The binder, an antibody Fv, covers a patch of a Bacillaceae acylphosphatase where two loops meet the start of a helix. One loop is rich in glycine and offers mostly backbone, the other presents proline and phenylalanine rings, and the helix adds an arginine and more aromatic surface.

Target sequence: MECWLMKVYGRVQGVGFRYFTQTEALTLNINGWAKNEDDGTVTVYAIGTASSLEAFLTKVETGPPFAKVKKVTVNKQEEWTNPSTFQIR

Starting Fv: VH: EVQLVESGGGLIQPGGSLRLSCSASEFDFSASFMTWVRQAPGKGLEWVSIIVPGGDAYYADSVKGRFSISRDDSRNTLYLQMNSLRAEDTAVYYCARLRNRDDNGGEYSPFDIWGQGTMVTVSS VL: QSALTQPPSASGSPGQSVTISCTGTRSDVGRYNPVSWYQQHPGKAPKLIISEANKRASGVPARFSGSKSGNRASLTVSGLQTEDEADYYCSSVNRLIARAVFGTGTKVTVL

Computed backbone of the complex, before any changes:
Amino acid sequence: MECWLMKVYGRVQGVGFRYFTQTEALTLNINGWAKNEDDGTVTVYAIGTASSLEAFLTKVETGPPFAKVKKVTVNKQEEWTNPSTFQIR
Amino acid sequence: EVQLVESGGGLIQPGGSLRLSCSASEFDFSASFMTWVRQAPGKGLEWVSIIVPGGDAYYADSVKGRFSISRDDSRNTLYLQMNSLRAEDTAVYYCARLRNRDDNGGEYSPFDIWGQGTMVTVSS
Amino acid sequence: QSALTQPPSASGSPGQSVTISCTGTRSDVGRYNPVSWYQQHPGKAPKLIISEANKRASGVPARFSGSKSGNRASLTVSGLQTEDEADYYCSSVNRLIARAVFGTGTKVTVL
């Protein structure tokens, strides 16, 4: 199990991005959360197997139909708390 | 005053083509999601198409492959190219702005601005 | 795609309340598919009255209110006035698949 902290850049707020991310996380057995930031980015905190997180990153980079994802940064976390679900914050 | 004005409606025979225009004013058109919605005489509203900023387009199944939505951001104009027209395409065509927004725990997706509509009649 | 289900008509006397339902599947009217309501007078374009199931648009009287629970949304017009006689449509937008759907419409009559 790994924990990735992602920062998502582009037209990613007001486009259903957090809901899209939650839906994909449930399909891939990813726990965590997604949060809109004041700078227009979305932060995604994701916990799962390495293979599930790679598949999840591909979905995050694609985004929902109304989004335009320009860049995703990934920072692997060494310490984390595993939430029981995937939340929208 | 924010405004949408449709034009280009008229009478056309089945199998024909027609292009609708929608002129936008008093808002940032290039950053806006734009929509066509139609209403057959005496019937309800039916979603036709959405175009996002940057030009990606999505269609109702009833028009997919026959209709093409497009935008010219330099002219603040939305278009609907209608090909292979059928009698069931007879309707008033409205353009509308889809306003996507986030707030606490929810997202908004209203059609918040509408034009007056333009009538398309497909008849022999 | 299928339309959201609304009653074809509803009526009330001036000062009474009318409630209109809007029912879809979970994929049409779920937690993340915002529902909006539109008023349309004869010969006029639709006008947004309620967004996000319960938020009034600017300039809309407080007698219009909305709610949403499960796969059902409701519009209530309290203190009914003659100018409220119109057709009312709900809509939802599914942003996962980039599709919108309208309700079948409800004609409100003021008796």
């Amino acid at each position: 199990m790994e924990c990735w902290l992602m920062k998502v850049y582009g037209r990613v707020q007001g486009v259903g991005f957090r809901y899209f991310t939650q839906t994909e996380a449930l399909t891939l057995n990813i726990n965590g959360w997604a949060k809109n930031e004041d700078d227009g980015t979305v932060t995604v905190y994701a916990i799962g197997t390495a293979s599930s997180l790679e598949a999840f990153l591909t979905k995050v980079e694609t985004g929902p139909p109304f989004a335009k994802v320009k860049k995703v940064t990934v920072n692997k976390q060494e310490e984390w708390t595993n939430p029981s679900t995937f939340q929208i914050r | 005053e924010v405004q949408l004005v449709e034009s280009g409606g008229g009478l056309i025979q089945p199998g024909g083509s027609l292009r609708l225009s929608c002129s936008a004013s008093e808002f940032d058109f290039s950053a806006s999601f734009m929509t066509w919605v139609r209403q057959a005489p005496g019937k309800g509203l039916e979603w036709v198409s959405i175009i996002v900023p940057g030009g990606d387009a999505y269609y109702a199944d009833s028009v997919k492959g026959r209709f093409s939505i497009s935008r010219d951001d330099s002219r603040n104009t939305l278009y609907l190219q209608m090909n292979s027209l059928r009698a069931e395409d007879t309707a008033v065509y409205y353009c509308a702005r889809l306003r996507n927004r986030d707030d606490n725990g929810g997202e908004y997706s209203p059609f918040d601005i509408w034009g007056q509509g333009t009538m398309v009649t497909v008849s022999s | 795609q299928s339309a959201l289900t609304q009653p074809p008509s509803a009526s009330g006397s001036p000062g009474q309340s009318v409630t209109i339902s809007c029912t879809g599947t979970r994929s049409d009217v779920g937690r993340y598919n915002p529902v909006s309501w539109y008023q349309q007078h004869p010969g006029k374009a639709p006008k947004l009255i309620i967004s996000e199931a319960n938020k009034r648009a600017s300039g809309v009287p407080a007698r219009f209110s909305g709610s949403k629970s499960g796969n059902r949304a409701s519009l209530t017009v309290s203190g009914l006035q003659t100018e409220d006689e119109a057709d009312y449509y709900c809509s939802s937008v599914n942003r996962l698949i980039a599709r919108a759907v309208f309700g079948t419409g409800t004609k409100v009559t003021v008796l």

HC and LC mark the binder's heavy and light chains, each numbered sequentially, and residues without a chain label belong to the target. At the outset, HC F33, I50, V52 and L98 and LC V93, R95 and A98 gather around F66. CDR-H3 reaches toward G16 and R18, while LC L96 rests on Y19 and F20 in the helix.

All structures and binding changes here are computed, not measured. Each candidate is compared with the parent, the best design up to that point.

## Candidate 1: HC position 58

The model says HC Y58->S greatly weakens the interface. In the parent, this CDR-H2 tyrosine lies against P65 and hydrogen-bonds to its backbone. Serine keeps a hydroxyl but has neither the ring nor the reach, so it probably loses both interactions, although the variant gives no reliable pose in which to check. The tyrosine stays.

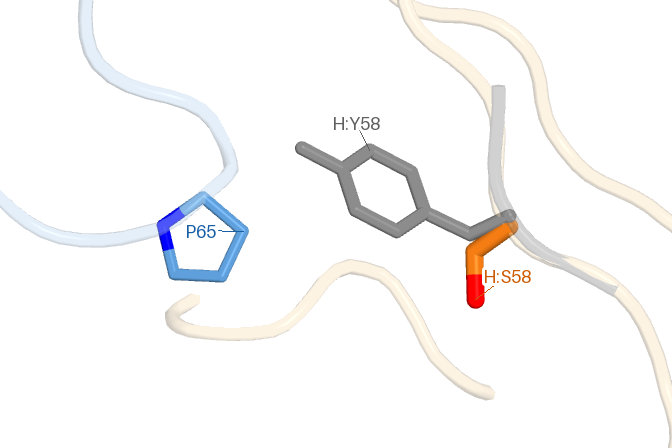
HC Y58->S near P65, with the variant laid onto the parent's pose, the old side chain in gray, the new one in orange and the target in blue. These views use one predicted model apiece and draw its polar contacts as dashes; the text counts only contacts that most of the models share.

## Candidate 2: HC positions 102 and 107

For HC D102->A + HC E107->D, the predicted effect on binding is favorable. Alanine gives up the salt bridge to R18 and the hydrogen bond to N36 that HC D102 made. The shorter acid at HC 107 takes over the pairing with R18, keeps its hydrogen bond to the G16 backbone and settles against G14 and G16.

Elsewhere in CDR-H3, HC N100 now meets G14, and HC D103 and N104 gain backbone hydrogen bonds with R18. The loop seems better seated, though neither substitution can be credited alone. This becomes the parent.

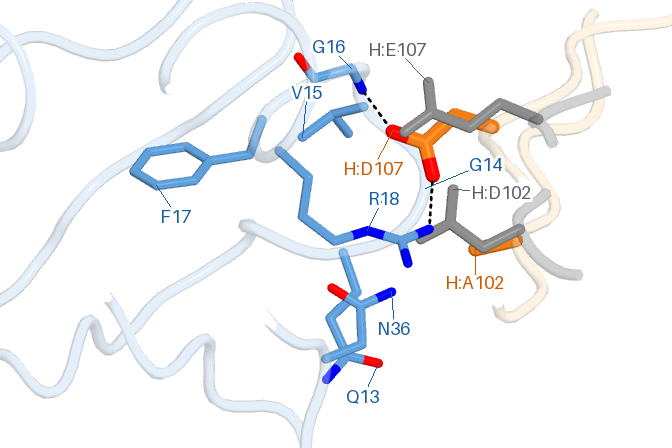
HC D102->A + HC E107->D with the stretch from Q13 to R18, and N36.

## Candidate 3: HC position 50

The predicted affinity of the HC I50->Y variant falls sharply. The CDR-H2 isoleucine is part of the hydrophobic wall around F66, and a tyrosine may simply be too large for that space. With no trustworthy pose for the variant, crowding remains an inference. The parent stands.

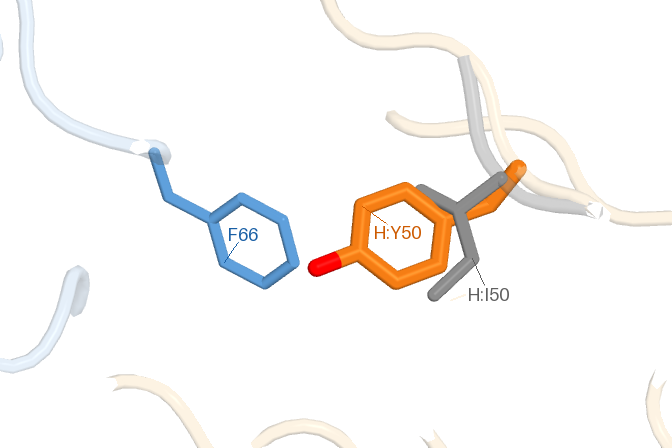
HC I50->Y beside F66, with the variant laid onto the parent's pose.

## Candidate 4: HC position 50 again

HC I50->N appears in the model to impair binding severely, and again the complex cannot be placed with confidence. Asparagine is close to isoleucine in size, so bulk cannot be the whole story here. It would put a polar amide against the F66 ring, which suggests that the site also needs nonpolar character. Isoleucine is retained.

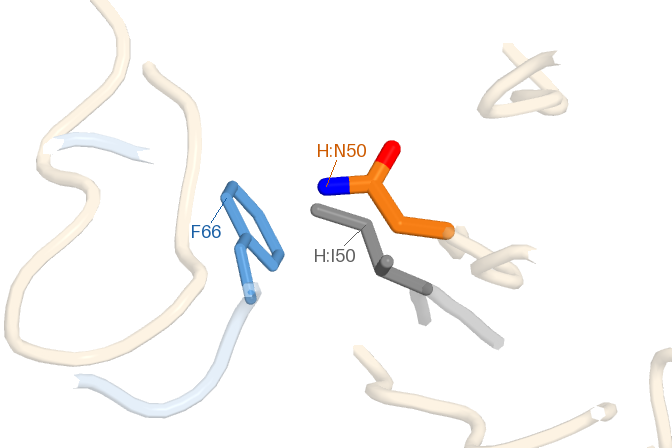
HC I50->N beside F66.

## Candidate 5: HC position 50 and LC position 93

When HC I50->M + LC V93->M is introduced into the parent, predicted binding is much weaker. Both methionines still touch F66, as the original residues did, while the backbone hydrogen bond between HC N104 and R18 disappears.

Those contacts hardly explain so large a drop. Compact, branched side chains may shape the pocket better than long, flexible ones, but either substitution could be responsible, and neither is kept.

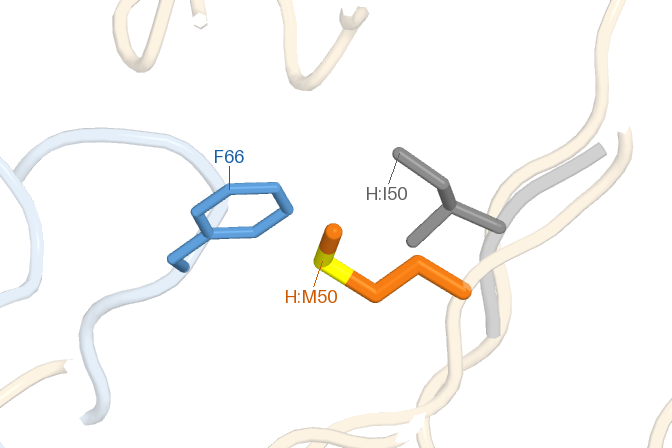
HC I50->M beside F66.

## Candidate 6: HC position 104 and LC position 96

As a result of HC N104->Y + LC L96->N, much of the predicted affinity is lost, and no dependable pose emerges. In the parent, HC N104 makes a backbone hydrogen bond with R18, and LC L96 in CDR-L3 covers Y19 and F20. An amide would be a poor partner for those rings, and a bulky tyrosine might disturb CDR-H3. The two effects cannot be separated, and the pair is dropped.

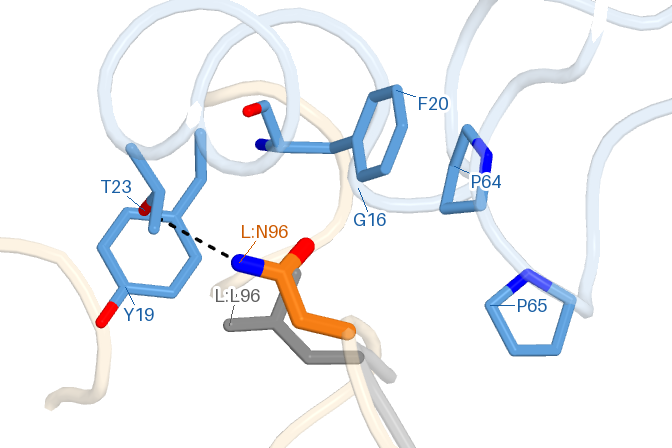
LC L96->N among G16, Y19, F20, T23, P64 and P65.

## Candidate 7: HC position 106

The model says HC G106->E strengthens the interface. The contacts do not show why: the glycine has a backbone hydrogen bond with R18, whereas the glutamate only grazes that residue. Extra negative charge near the arginine could help, as could a less flexible CDR-H3, but no new salt bridge is seen. The glutamate is carried forward.

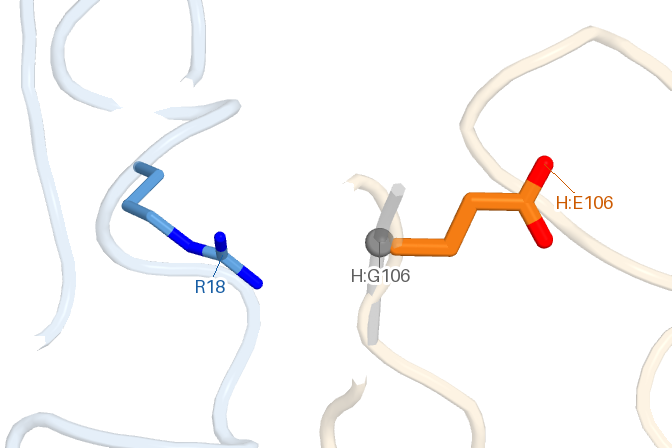
HC G106->E near R18.

## Candidate 8: HC position 107 and LC position 95

HC D107->F + LC R95->W comes out about neutral for predicted binding, although the pose shifts. Phenylalanine trades the aspartate's salt bridge to R18 and hydrogen bond to G16 for packing against V15, G16 and Y19. Tryptophan keeps the arginine's contacts with V15 and F66 but leaves G16.

HC N104 and G105 form new hydrogen bonds with R18, and HC E106 pairs backbone to backbone with V15. Meanwhile CDR-H2 loosens, as HC I50, P53 and Y58 lose their packing on F66, R11 and P65, respectively. Gains and losses seem to cancel, and the parent is unchanged.

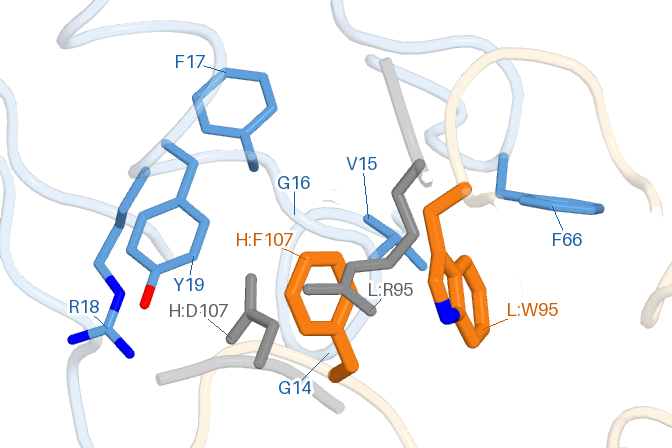
HC D107->F + LC R95->W with the stretch from G14 to Y19, and F66.

## Candidate 9: HC position 101 and LC positions 95 and 96

The computed affinity of the HC R101->K + LC R95->L + LC L96->M variant increases. HC 101 only brushes G14 with either side chain. Leucine at LC 95 covers V15, G16 and F66 as arginine did, without bringing a charge into that nonpolar patch. Methionine at LC 96 keeps Y19 and F20 and extends to G16 and P64, while LC V93 slips away from F66.

A better hydrophobic fit of CDR-L3 is the likeliest explanation, though no substitution is tested alone. All three enter the parent.

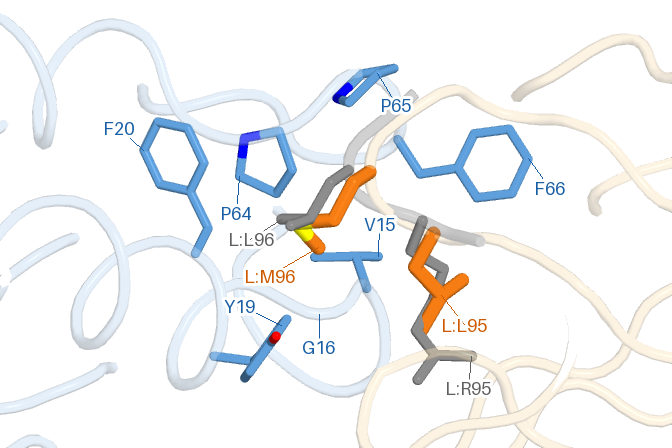
LC R95->L + LC L96->M among V15, G16, Y19, F20 and P64 to F66.

## Candidate 10: HC position 105

HC G105->S appears to impair modelled binding badly. The glycine makes only glancing contact with R18 and I88, and serine still grazes R18, so the contacts leave the size of the loss unexplained. CDR-H3 may need a backbone conformation here that only glycine adopts easily. Glycine stays.

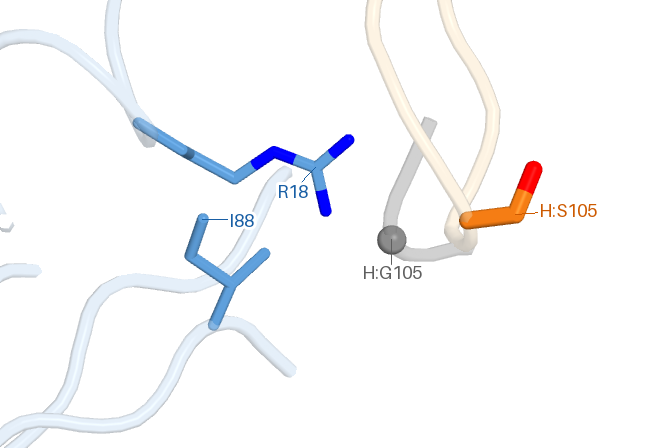
HC G105->S near R18 and I88.

## Candidate 11: HC position 101 and LC position 31

When HC K101->Y + LC R31->V goes into the parent, predicted binding is essentially unchanged. Tyrosine skims G14 just as lysine does, and LC 31 in CDR-L1 has no stable target contact before or after. Both positions seem peripheral enough to tolerate losing their positive charge. The pair is not adopted.

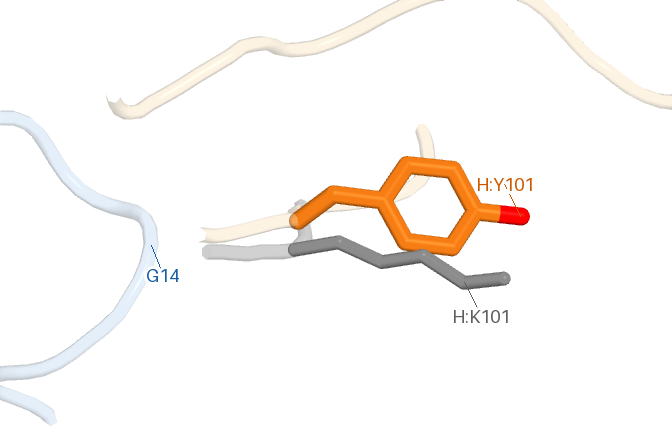
HC K101->Y near G14.

## Candidate 12: HC positions 100 and 103

With HC N100->L + HC D103->T, predicted affinity is neither gained nor lost to any real degree. Leucine lies against G14 as asparagine did, and threonine preserves the backbone hydrogen bond with R18. Neither contact seems to require the original amide or acid. The parent stays as it is.

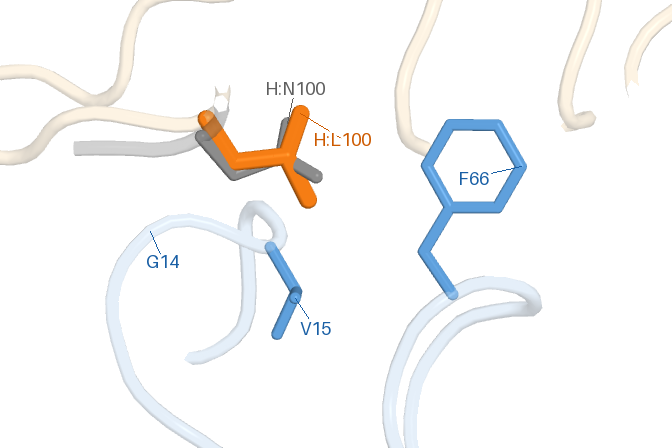
HC N100->L near G14, V15 and F66.

## Candidate 13: HC position 110 and LC position 35

The model says HC P110->T + LC V35->D makes the interface stronger. Neither position, in CDR-H3 and CDR-L1 respectively, holds a steady contact with the target in either design. Elsewhere, HC N104 gains packing against R89, and LC Y32 loses its packing on Y19. The benefit is presumably indirect, perhaps through the way the loops are supported, but the contacts do not settle it. Both substitutions are kept.

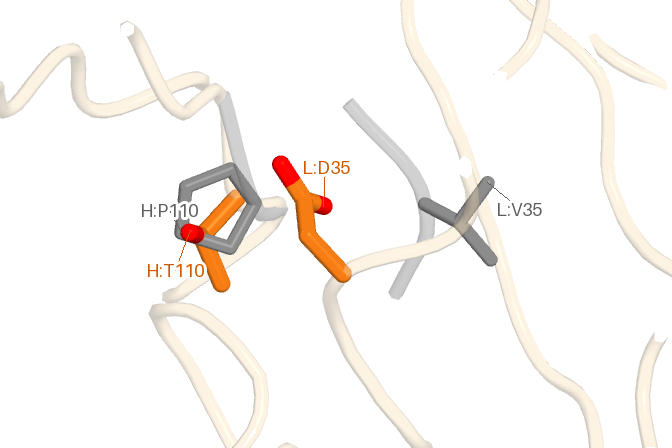
HC P110->T + LC V35->D, with no target residue close enough to be drawn.

## Candidate 14: HC positions 100, 104 and 107

For HC N100->A + HC N104->D + HC D107->Y, the predicted effect is strongly unfavorable, and the pose becomes uncertain. In the parent, HC N100 touches G14, HC N104 engages R18 and R89, and HC D107 links G14, G16 and R18.

Losing the salt bridge may contribute, but candidate 8 tolerated an aromatic at HC 107 in a different combination, so tyrosine cannot be singled out. Changing these anchors together may unseat the loop. None is carried forward.

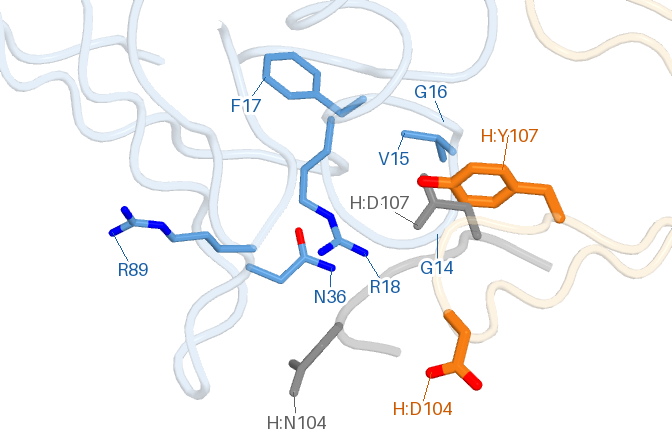
HC N104->D + HC D107->Y with G14 to R18, N36 and R89.

## Candidate 15: HC positions 33, 58 and 103

The predicted affinity of the HC F33->Q + HC Y58->H + HC D103->N variant decreases. In CDR-H1, glutamine replaces the phenylalanine's packing on R11 with a hydrogen bond and still touches F66. Histidine barely reaches P65, giving up the tyrosine's hydrogen bond and its packing on P65 and F66.

HC 103 loses its backbone hydrogen bond with R18, as do HC N104 and E106, and HC N104 also leaves R89. New packing of HC P53 on R11, and of HC L98 and LC V93 on F66, apparently fails to compensate. The parent is retained.

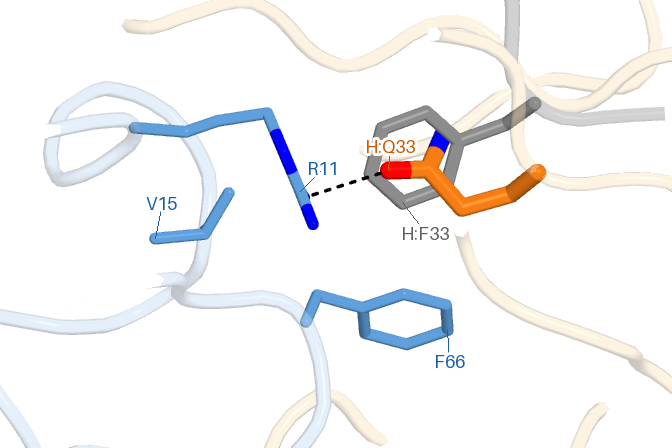
HC F33->Q among R11, V15 and F66.

## The resulting design and what the target favors

The best design is candidate 13, which has a confidently modelled interface and is predicted to bind far better than the start. It carries HC R101->K + D102->A + G106->E + E107->D + P110->T and LC V35->D + R95->L + L96->M.

Final Fv: VH: EVQLVESGGGLIQPGGSLRLSCSASEFDFSASFMTWVRQAPGKGLEWVSIIVPGGDAYYADSVKGRFSISRDDSRNTLYLQMNSLRAEDTAVYYCARLRNKADNGEDYSTFDIWGQGTMVTVSS VL: QSALTQPPSASGSPGQSVTISCTGTRSDVGRYNPDSWYQQHPGKAPKLIISEANKRASGVPARFSGSKSGNRASLTVSGLQTEDEADYYCSSVNLMIARAVFGTGTKVTVL

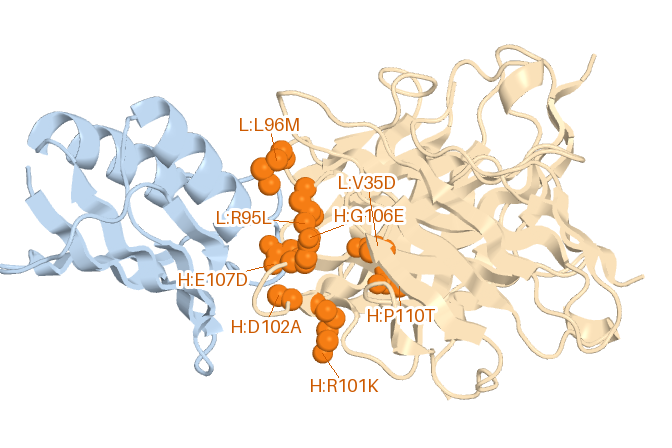
The final complex, with the target in pale blue, the binder in pale orange and the side chains that differ from the start as orange spheres.

The predictions favor a snug hydrophobic enclosure for P65 and F66, built from HC F33, I50, V52 and Y58 with LC L95 and A98. HC 50 does best as a compact, branched hydrophobe, and HC 58 as a tyrosine that can both cover P65 and reach its backbone. At LC 95 and 96, leucine and methionine suit the nonpolar surface running from V15 to Y19, F20 and P64.

Around G14, G16 and R18, the favored arrangement is polar. A short acid at HC 107 engages both the G16 backbone and R18, while HC D103, N104 and E106 make backbone hydrogen bonds with that arginine in the final model. HC 100, 101 and 103 and LC 31 look more forgiving, and positions outside the contact surface can still matter.

The predictions argue against bulky or polar replacements at HC 50, a shorter side chain at HC 58 and even a small side chain in place of HC G105. On the less certain evidence of combined substitutions, they also discourage a polar LC 96 and changing several CDR-H3 anchors at once.